# Antibody mutations at the surface of an HxlR-type protein

Target, an HTH hxlR-type domain-containing protein from Hyphomicrobiales: MENQTMADGEINMHEEMRRAFALLSGKWKLEIMWLLHQRIHRFGELRKAIPGITQHMLTAQLRELEADGLVSRTIFAEVPPRVEYEITQKARGLGPTMEALTAWWNEYGKSVPVKPSTRGRKARDG

Starting antibody Fv: VH: EVQLVQSGAEVKKPGASVKVSCKASGYTLTRNDMHWVRQAPGQGLEWIGGISPYSGKPIYRRKFQGRVTMTADTSTSTVYMELSSLRSEDTAVYYCAREEILPFDYWGQGTLVTVSS VL: DVQVTQSPSSLSASVGDRVTITCRSSQSLDSDDYPGDFSWYLHKPGKAPQLLIYEASKLASGVPDRFSGSGSGTDFTLTISSLQPEDFATYYCMQMFVMLATFGQGTKVEIK

The site combines helices (Phe43, Arg47, Gln55 to Glu66), strands (Arg73, Ile75, Val83) and a loop (Ala77 to Pro81). Antibody carboxylates pair with its arginines, while nonpolar side chains cover neighboring surfaces.

Numbering is sequential along each chain, and residues without a heavy-chain or light-chain label belong to the target. All structures and binding effects here are computed, with none tested experimentally. Each mutant is built from and compared with the incumbent, the best design so far.

## Mutant 1

Q: Would heavy-chain Ser52Arg, Glu99Pro and Ile101Asn beat the starting design?

A: Probably not; predicted binding falls far short. No reliable pose emerges, but the mutations remove the carboxylate paired with Arg63 and the hydrophobic side chain against His56, Thr59 and Ala60. Either loss could matter.

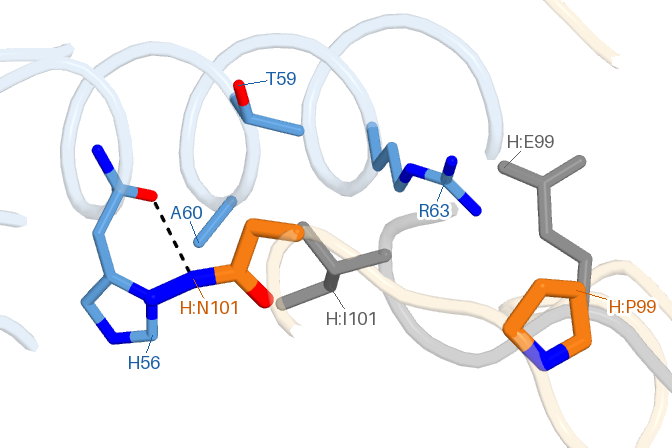
Heavy-chain Ile101Asn and Glu99Pro near His56, Thr59, Ala60 and Arg63, with old side chains gray, new ones orange and target residues blue. The close-ups each come from a single predicted structure, whose polar contacts are dashed; the text goes by what most predictions agree on, which may be fewer bonds.

## Mutant 2

Q: Following light-chain Pro35Phe, Val98Glu and Met99Leu, how does binding compare?

A: It is predicted to be far worse, with the pose uncertain. Light-chain Val98 originally rests against Arg73, Ile75 and Val83, a largely nonpolar patch that may suit glutamate poorly.

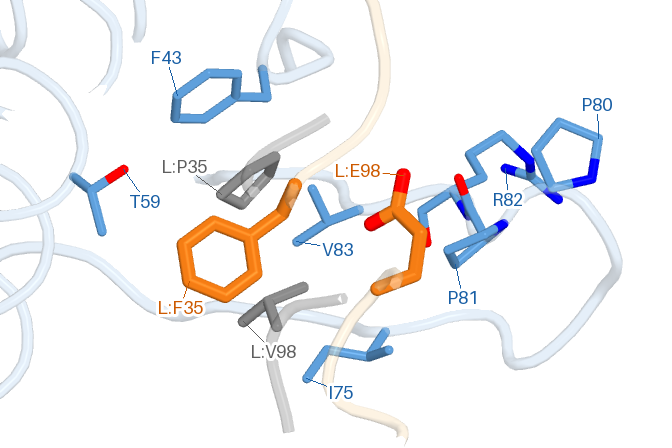
Light-chain Val98Glu and Pro35Phe, overlaid on the earlier pose, near Phe43, Ile75 and Val83.

## Mutant 3

Q: Would heavy-chain Ser52Ile and Ile59Val with light-chain Leu100Phe leave binding unaffected?

A: No, predicted binding rises, making this the incumbent. Heavy-chain Ile52 lies against Arg73, which serine only grazes, plausibly burying more surface. Heavy-chain Val59 still meets Ile75, and light-chain Phe100 still meets Ala77 and Pro81. Their individual contributions are unknown.

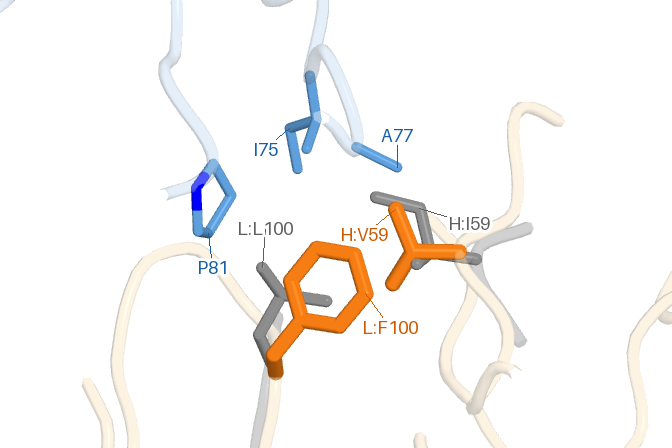
Light-chain Leu100Phe and heavy-chain Ile59Val beside Ile75, Ala77 and Pro81.

## Mutant 4

Q: Would heavy-chain Asp33Trp with light-chain Pro35Phe and Val98Ser bind more weakly or more strongly?

A: Far more weakly, by prediction. The new contacts are uncertain, but tryptophan cannot replace the salt bridges to Arg63 and Arg73, and serine offers Ile75 and Pro81 less nonpolar surface.

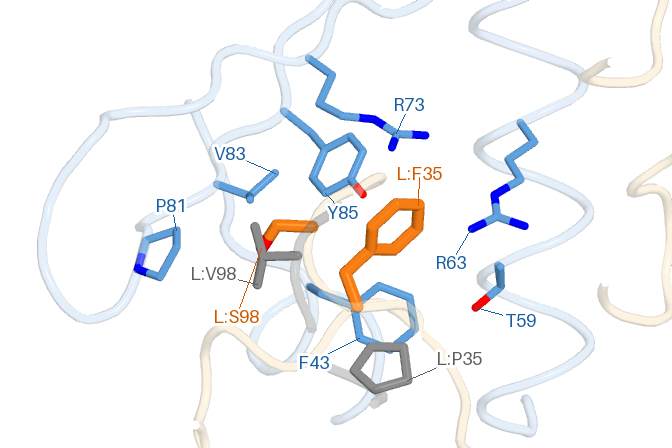
Light-chain Pro35Phe and Val98Ser near Phe43, Pro81 and Val83.

## Mutant 5

Q: Good or bad for binding: light-chain Asp32Glu, Pro35His and Met99Trp?

A: Bad, as modeled. Tryptophan keeps the Ile75 contact, but histidine loses Gln55. Backbone hydrogen bonds from light-chain positions 32 and 33 to Arg47 and Gly44 also disappear, suggesting a less well seated loop.

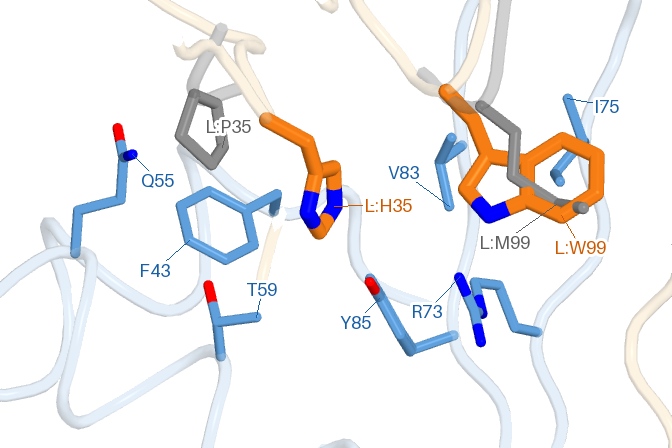
Light-chain Pro35His and Met99Trp near Phe43, Gln55 and Ile75.

## Mutant 6

Q: Is heavy-chain Thr30Ala with light-chain Asp33Gly and Val98Glu a gain or a loss?

A: Seemingly a large predicted loss, without a dependable pose. Glycine removes the charge paired with Arg42, and glutamate replaces a valine touching nonpolar Ile75 and Pro81. Heavy-chain Thr30 has little contact to lose.

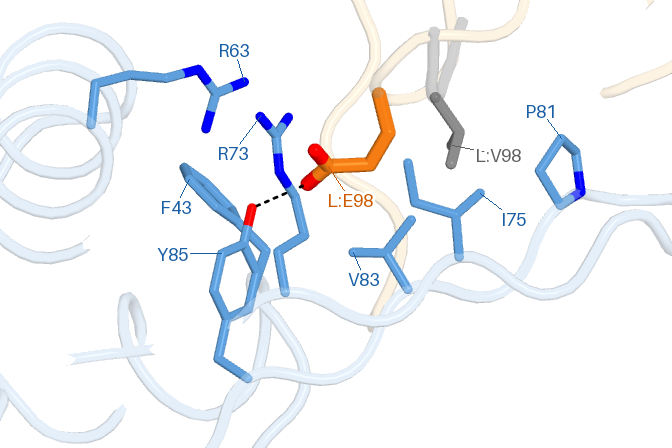
Light-chain Val98Glu near Ile75, Pro81 and Val83.

## Mutant 7

Q: If built, would heavy-chain Thr30Pro, Asp33Glu and Ile52Asp beat the incumbent?

A: Probably not; computed binding is far worse and the pose unresolved. Glutamate's extra length may disturb the salt bridges to Arg63 and Arg73, while aspartate may sacrifice isoleucine's packing against Arg73.

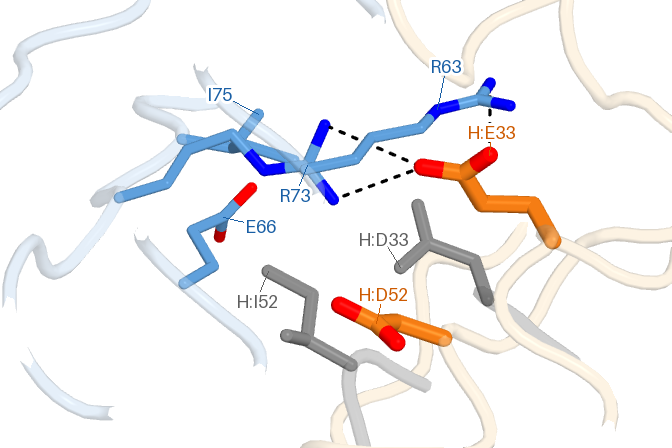
Heavy-chain Asp33Glu and Ile52Asp near Arg63, Glu66 and Arg73.

## Mutant 8

Q: After heavy-chain Lys57Gln and Leu102Arg with light-chain Phe100Leu, how does binding compare?

A: It is predicted to improve, and this mutant becomes the incumbent. Where lysine only brushes Thr74, heavy-chain Gln57 touches Ile75 and hydrogen-bonds to its backbone. Heavy-chain Tyr54 gains hydrogen bonds to Glu66 and the Arg73 backbone. These may outweigh the reduced packing of light-chain Leu100; heavy-chain Arg102 makes no consistent contact.

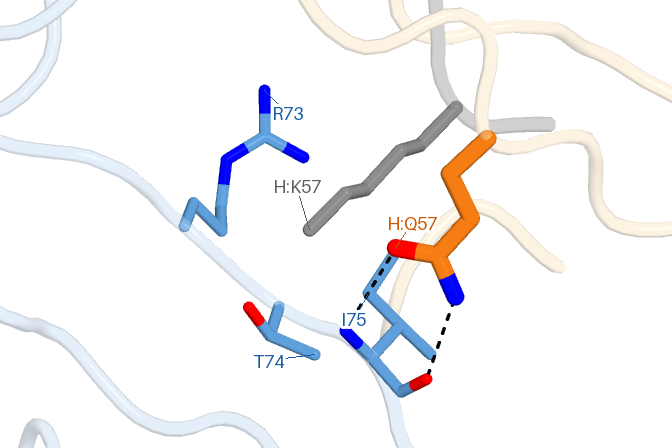
Heavy-chain Lys57Gln beside Arg73, Thr74 and Ile75.

## Mutant 9

Q: Would heavy-chain Gln57Lys and Arg102Leu with light-chain Leu59Arg leave binding unchanged?

A: No, it is expected to drop. Heavy-chain positions 57 and 54 lose their hydrogen bonds to the Ile75 and Arg73 backbone, again suggesting that this strand matters. Heavy-chain Leu102 only skims Arg63, and light-chain Arg59 has no lasting target contact.

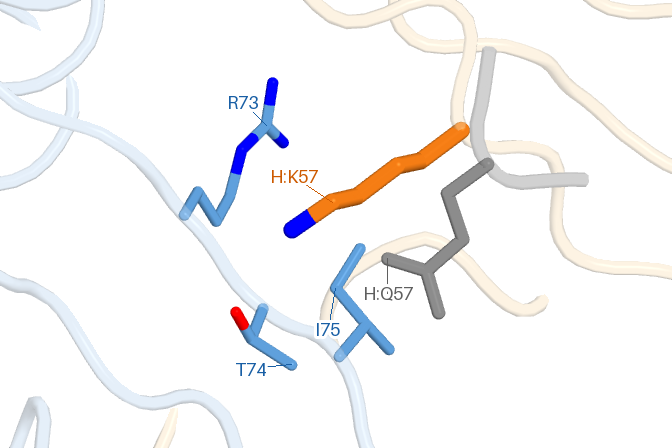
Heavy-chain Gln57Lys beside Arg73, Thr74 and Ile75.

## Mutant 10

Q: Would heavy-chain Pro103Thr with light-chain Tyr34Gly and Leu100Phe make binding weaker or stronger?

A: Stronger, by prediction, so all three carry forward. Light-chain Phe100 covers Ile75, Ala77 and Pro81, while glycine surrenders most contact with Phe43 and Val83. Gln55 gains hydrogen bonds with light-chain Gly36 and Asp37 and contact with heavy-chain Arg102, perhaps because the loops resettle. Heavy-chain Thr103 makes no stable contact, and heavy-chain Glu99 loses its Arg63 salt bridge.

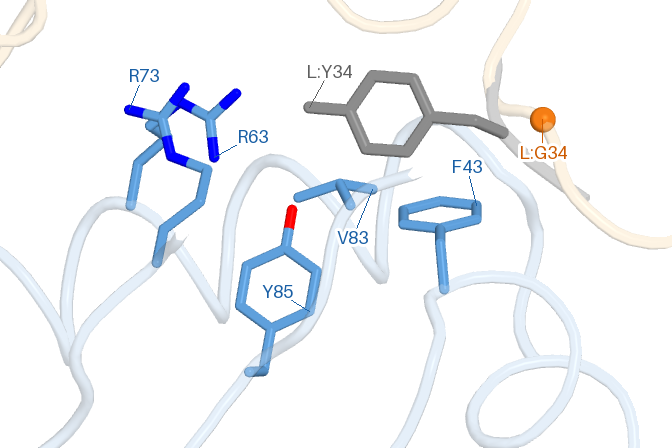
Light-chain Tyr34Gly near Phe43 and Val83.

## Mutant 11

Q: Good or bad for binding: heavy-chain Ile52Ser and Tyr54Arg with light-chain Gly34Tyr?

A: Very bad, as modeled. Serine gives up packing against Arg73 and Ile75, and arginine lacks tyrosine's hydrogen bond to the Arg73 backbone. Light-chain Tyr34 reaches Pro80, but light-chain Asp33 and Asp37 lose their bonds to Arg42 and Gln55. Salt bridges gained elsewhere apparently cannot compensate.

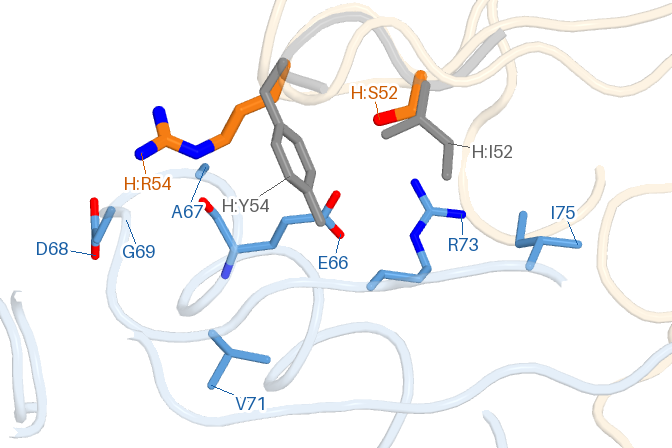
Heavy-chain Tyr54Arg and Ile52Ser near Glu66, Arg73 and Ile75.

## Mutant 12

Q: Is heavy-chain Val59Tyr with light-chain Pro35Asn and Gly36Tyr a gain or a loss?

A: A large loss, the prediction suggests. The first two positions keep their partners, but light-chain positions 36 and 37 lose hydrogen bonds to Gln55, and heavy-chain Ile52 loses Ile75. The bulky rings may displace their neighbors.

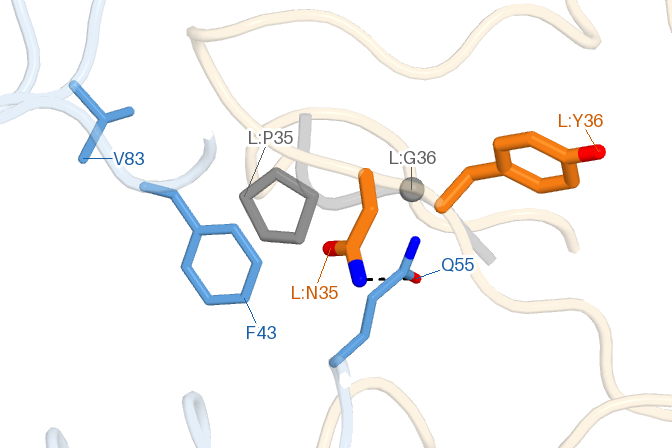
Light-chain Pro35Asn and Gly36Tyr near Phe43, Gln55 and Val83.

## Mutant 13

Q: Would heavy-chain Ile52Gln with light-chain Ser31Glu and Asp33Val beat the incumbent?

A: Probably not; predicted binding falls short. Glutamine hydrogen-bonds to Arg73 and glutamate pairs with Arg47. However, valine forfeits the Arg42 salt bridge and Gly44 backbone bond, and heavy-chain Tyr54 leaves Glu66 and Ser72. The losses seem to dominate.

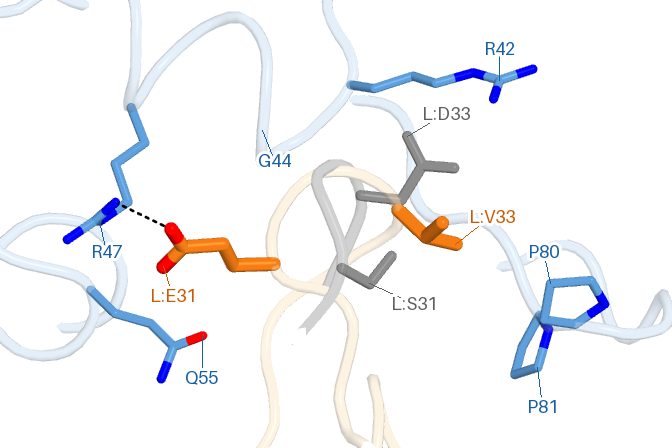
Light-chain Asp33Val and Ser31Glu near Arg42, Gly44, Arg47 and Pro80.

## Mutant 14

Q: Following heavy-chain Ile101Ser with light-chain Gly36Asn and Phe97Ile, how does binding compare?

A: It is computed to be worse. Both light-chain positions retain their contacts, whereas serine loses isoleucine's hold on His56, Thr59 and Ala60. Light-chain Glu55 also loses its His56 hydrogen bond, so uncovering this helix is a plausible cause.

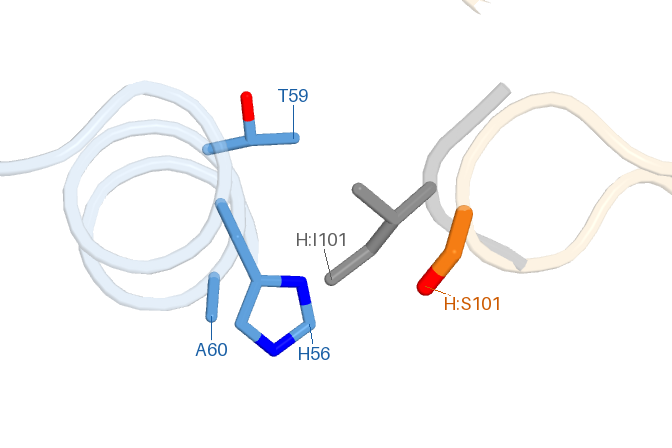
Heavy-chain Ile101Ser beside His56, Thr59 and Ala60.

## Mutant 15

Q: Would heavy-chain Asp33Gln with light-chain Gln27Glu and Gly36Leu leave binding unaffected?

A: No, predicted binding drops sharply. Neutral hydrogen bonds to Arg63 and Arg73 replace the Arg73 salt bridge, and heavy-chain Tyr54 loses both hydrogen bonds, changes that may explain the drop. Light-chain Leu36 keeps the backbone bond to Gln55; light-chain Glu27 makes no persistent contact.

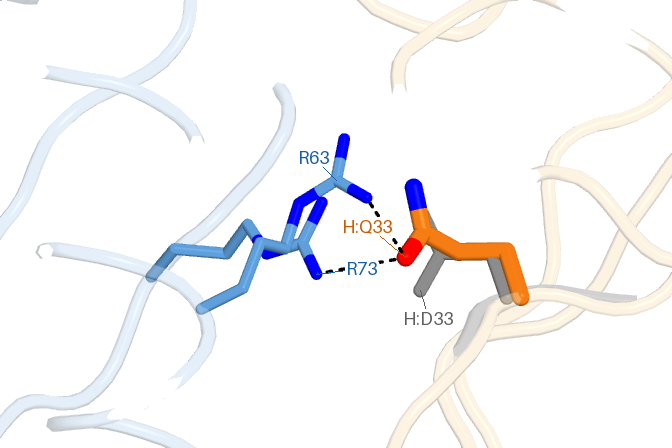
Heavy-chain Asp33Gln beside Arg63 and Arg73.

## Mutant 16

Q: Would heavy-chain Val59Leu and Arg102Ile with light-chain Pro35Ala make binding weaker or stronger?

A: Weaker, by prediction. Leucine and alanine preserve their positions' contacts, but isoleucine loses Gln55 and cannot supply arginine's hydrogen bond to Thr59. His56 also loses heavy-chain Ile101 and light-chain Glu55, suggesting a looser fit along the helix.

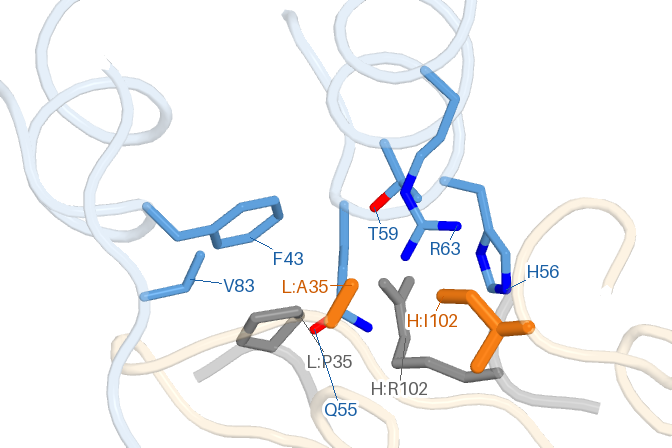
Light-chain Pro35Ala and heavy-chain Arg102Ile near Phe43, Gln55, His56 and Thr59.

## What the predictions favor

Mutant 10 is best overall and is predicted to bind far better than the start. It carries heavy-chain Ser52Ile, Lys57Gln, Ile59Val, Leu102Arg and Pro103Thr, with light-chain Tyr34Gly and Leu100Phe.

Final sequence: VH: EVQLVQSGAEVKKPGASVKVSCKASGYTLTRNDMHWVRQAPGQGLEWIGGIIPYSGQPVYRRKFQGRVTMTADTSTSTVYMELSSLRSEDTAVYYCAREEIRTFDYWGQGTLVTVSS VL: DVQVTQSPSSLSASVGDRVTITCRSSQSLDSDDGPGDFSWYLHKPGKAPQLLIYEASKLASGVPDRFSGSGSGTDFTLTISSLQPEDFATYYCMQMFVMFATFGQGTKVEIK

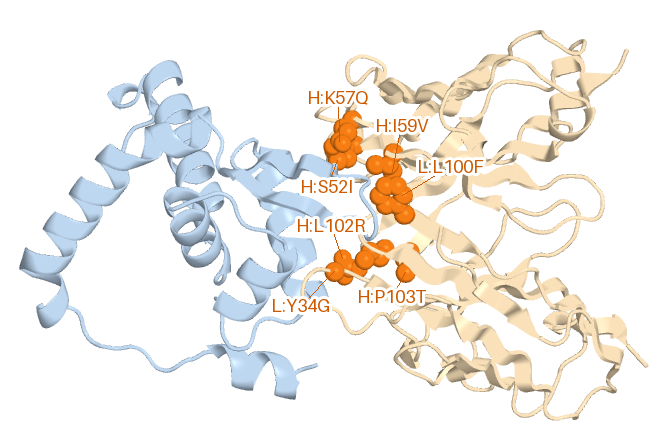
The final complex, with the target pale blue, the binder pale orange and side chains differing from the start as orange spheres.

Because mutations come in groups, single-position preferences remain inferences. Along the target's strands and loop, the predictions favor nonpolar cover from heavy-chain Ile52 and Val59 and light-chain Val98 and Phe100, although leucine at that last position also appears in an improved mutant. Heavy-chain Tyr54 and Gln57 add hydrogen bonds to the strand's backbone.

On the helices, they favor hydrophobic heavy-chain Ile101, hydrogen-bonding heavy-chain Arg102, and compact light-chain Pro35 and Gly36 beside Gln55. Aspartate is favored at position 33 of both chains, the heavy-chain one pairing with Arg73 and the light-chain one with Arg42.

The predictions discourage replacing those aspartates, adding bulk at light-chain positions 35 and 36, or putting polar side chains at heavy-chain positions 52 and 101 or light-chain position 98. Extra salt bridges appear to be a poor trade for close packing and backbone hydrogen bonds.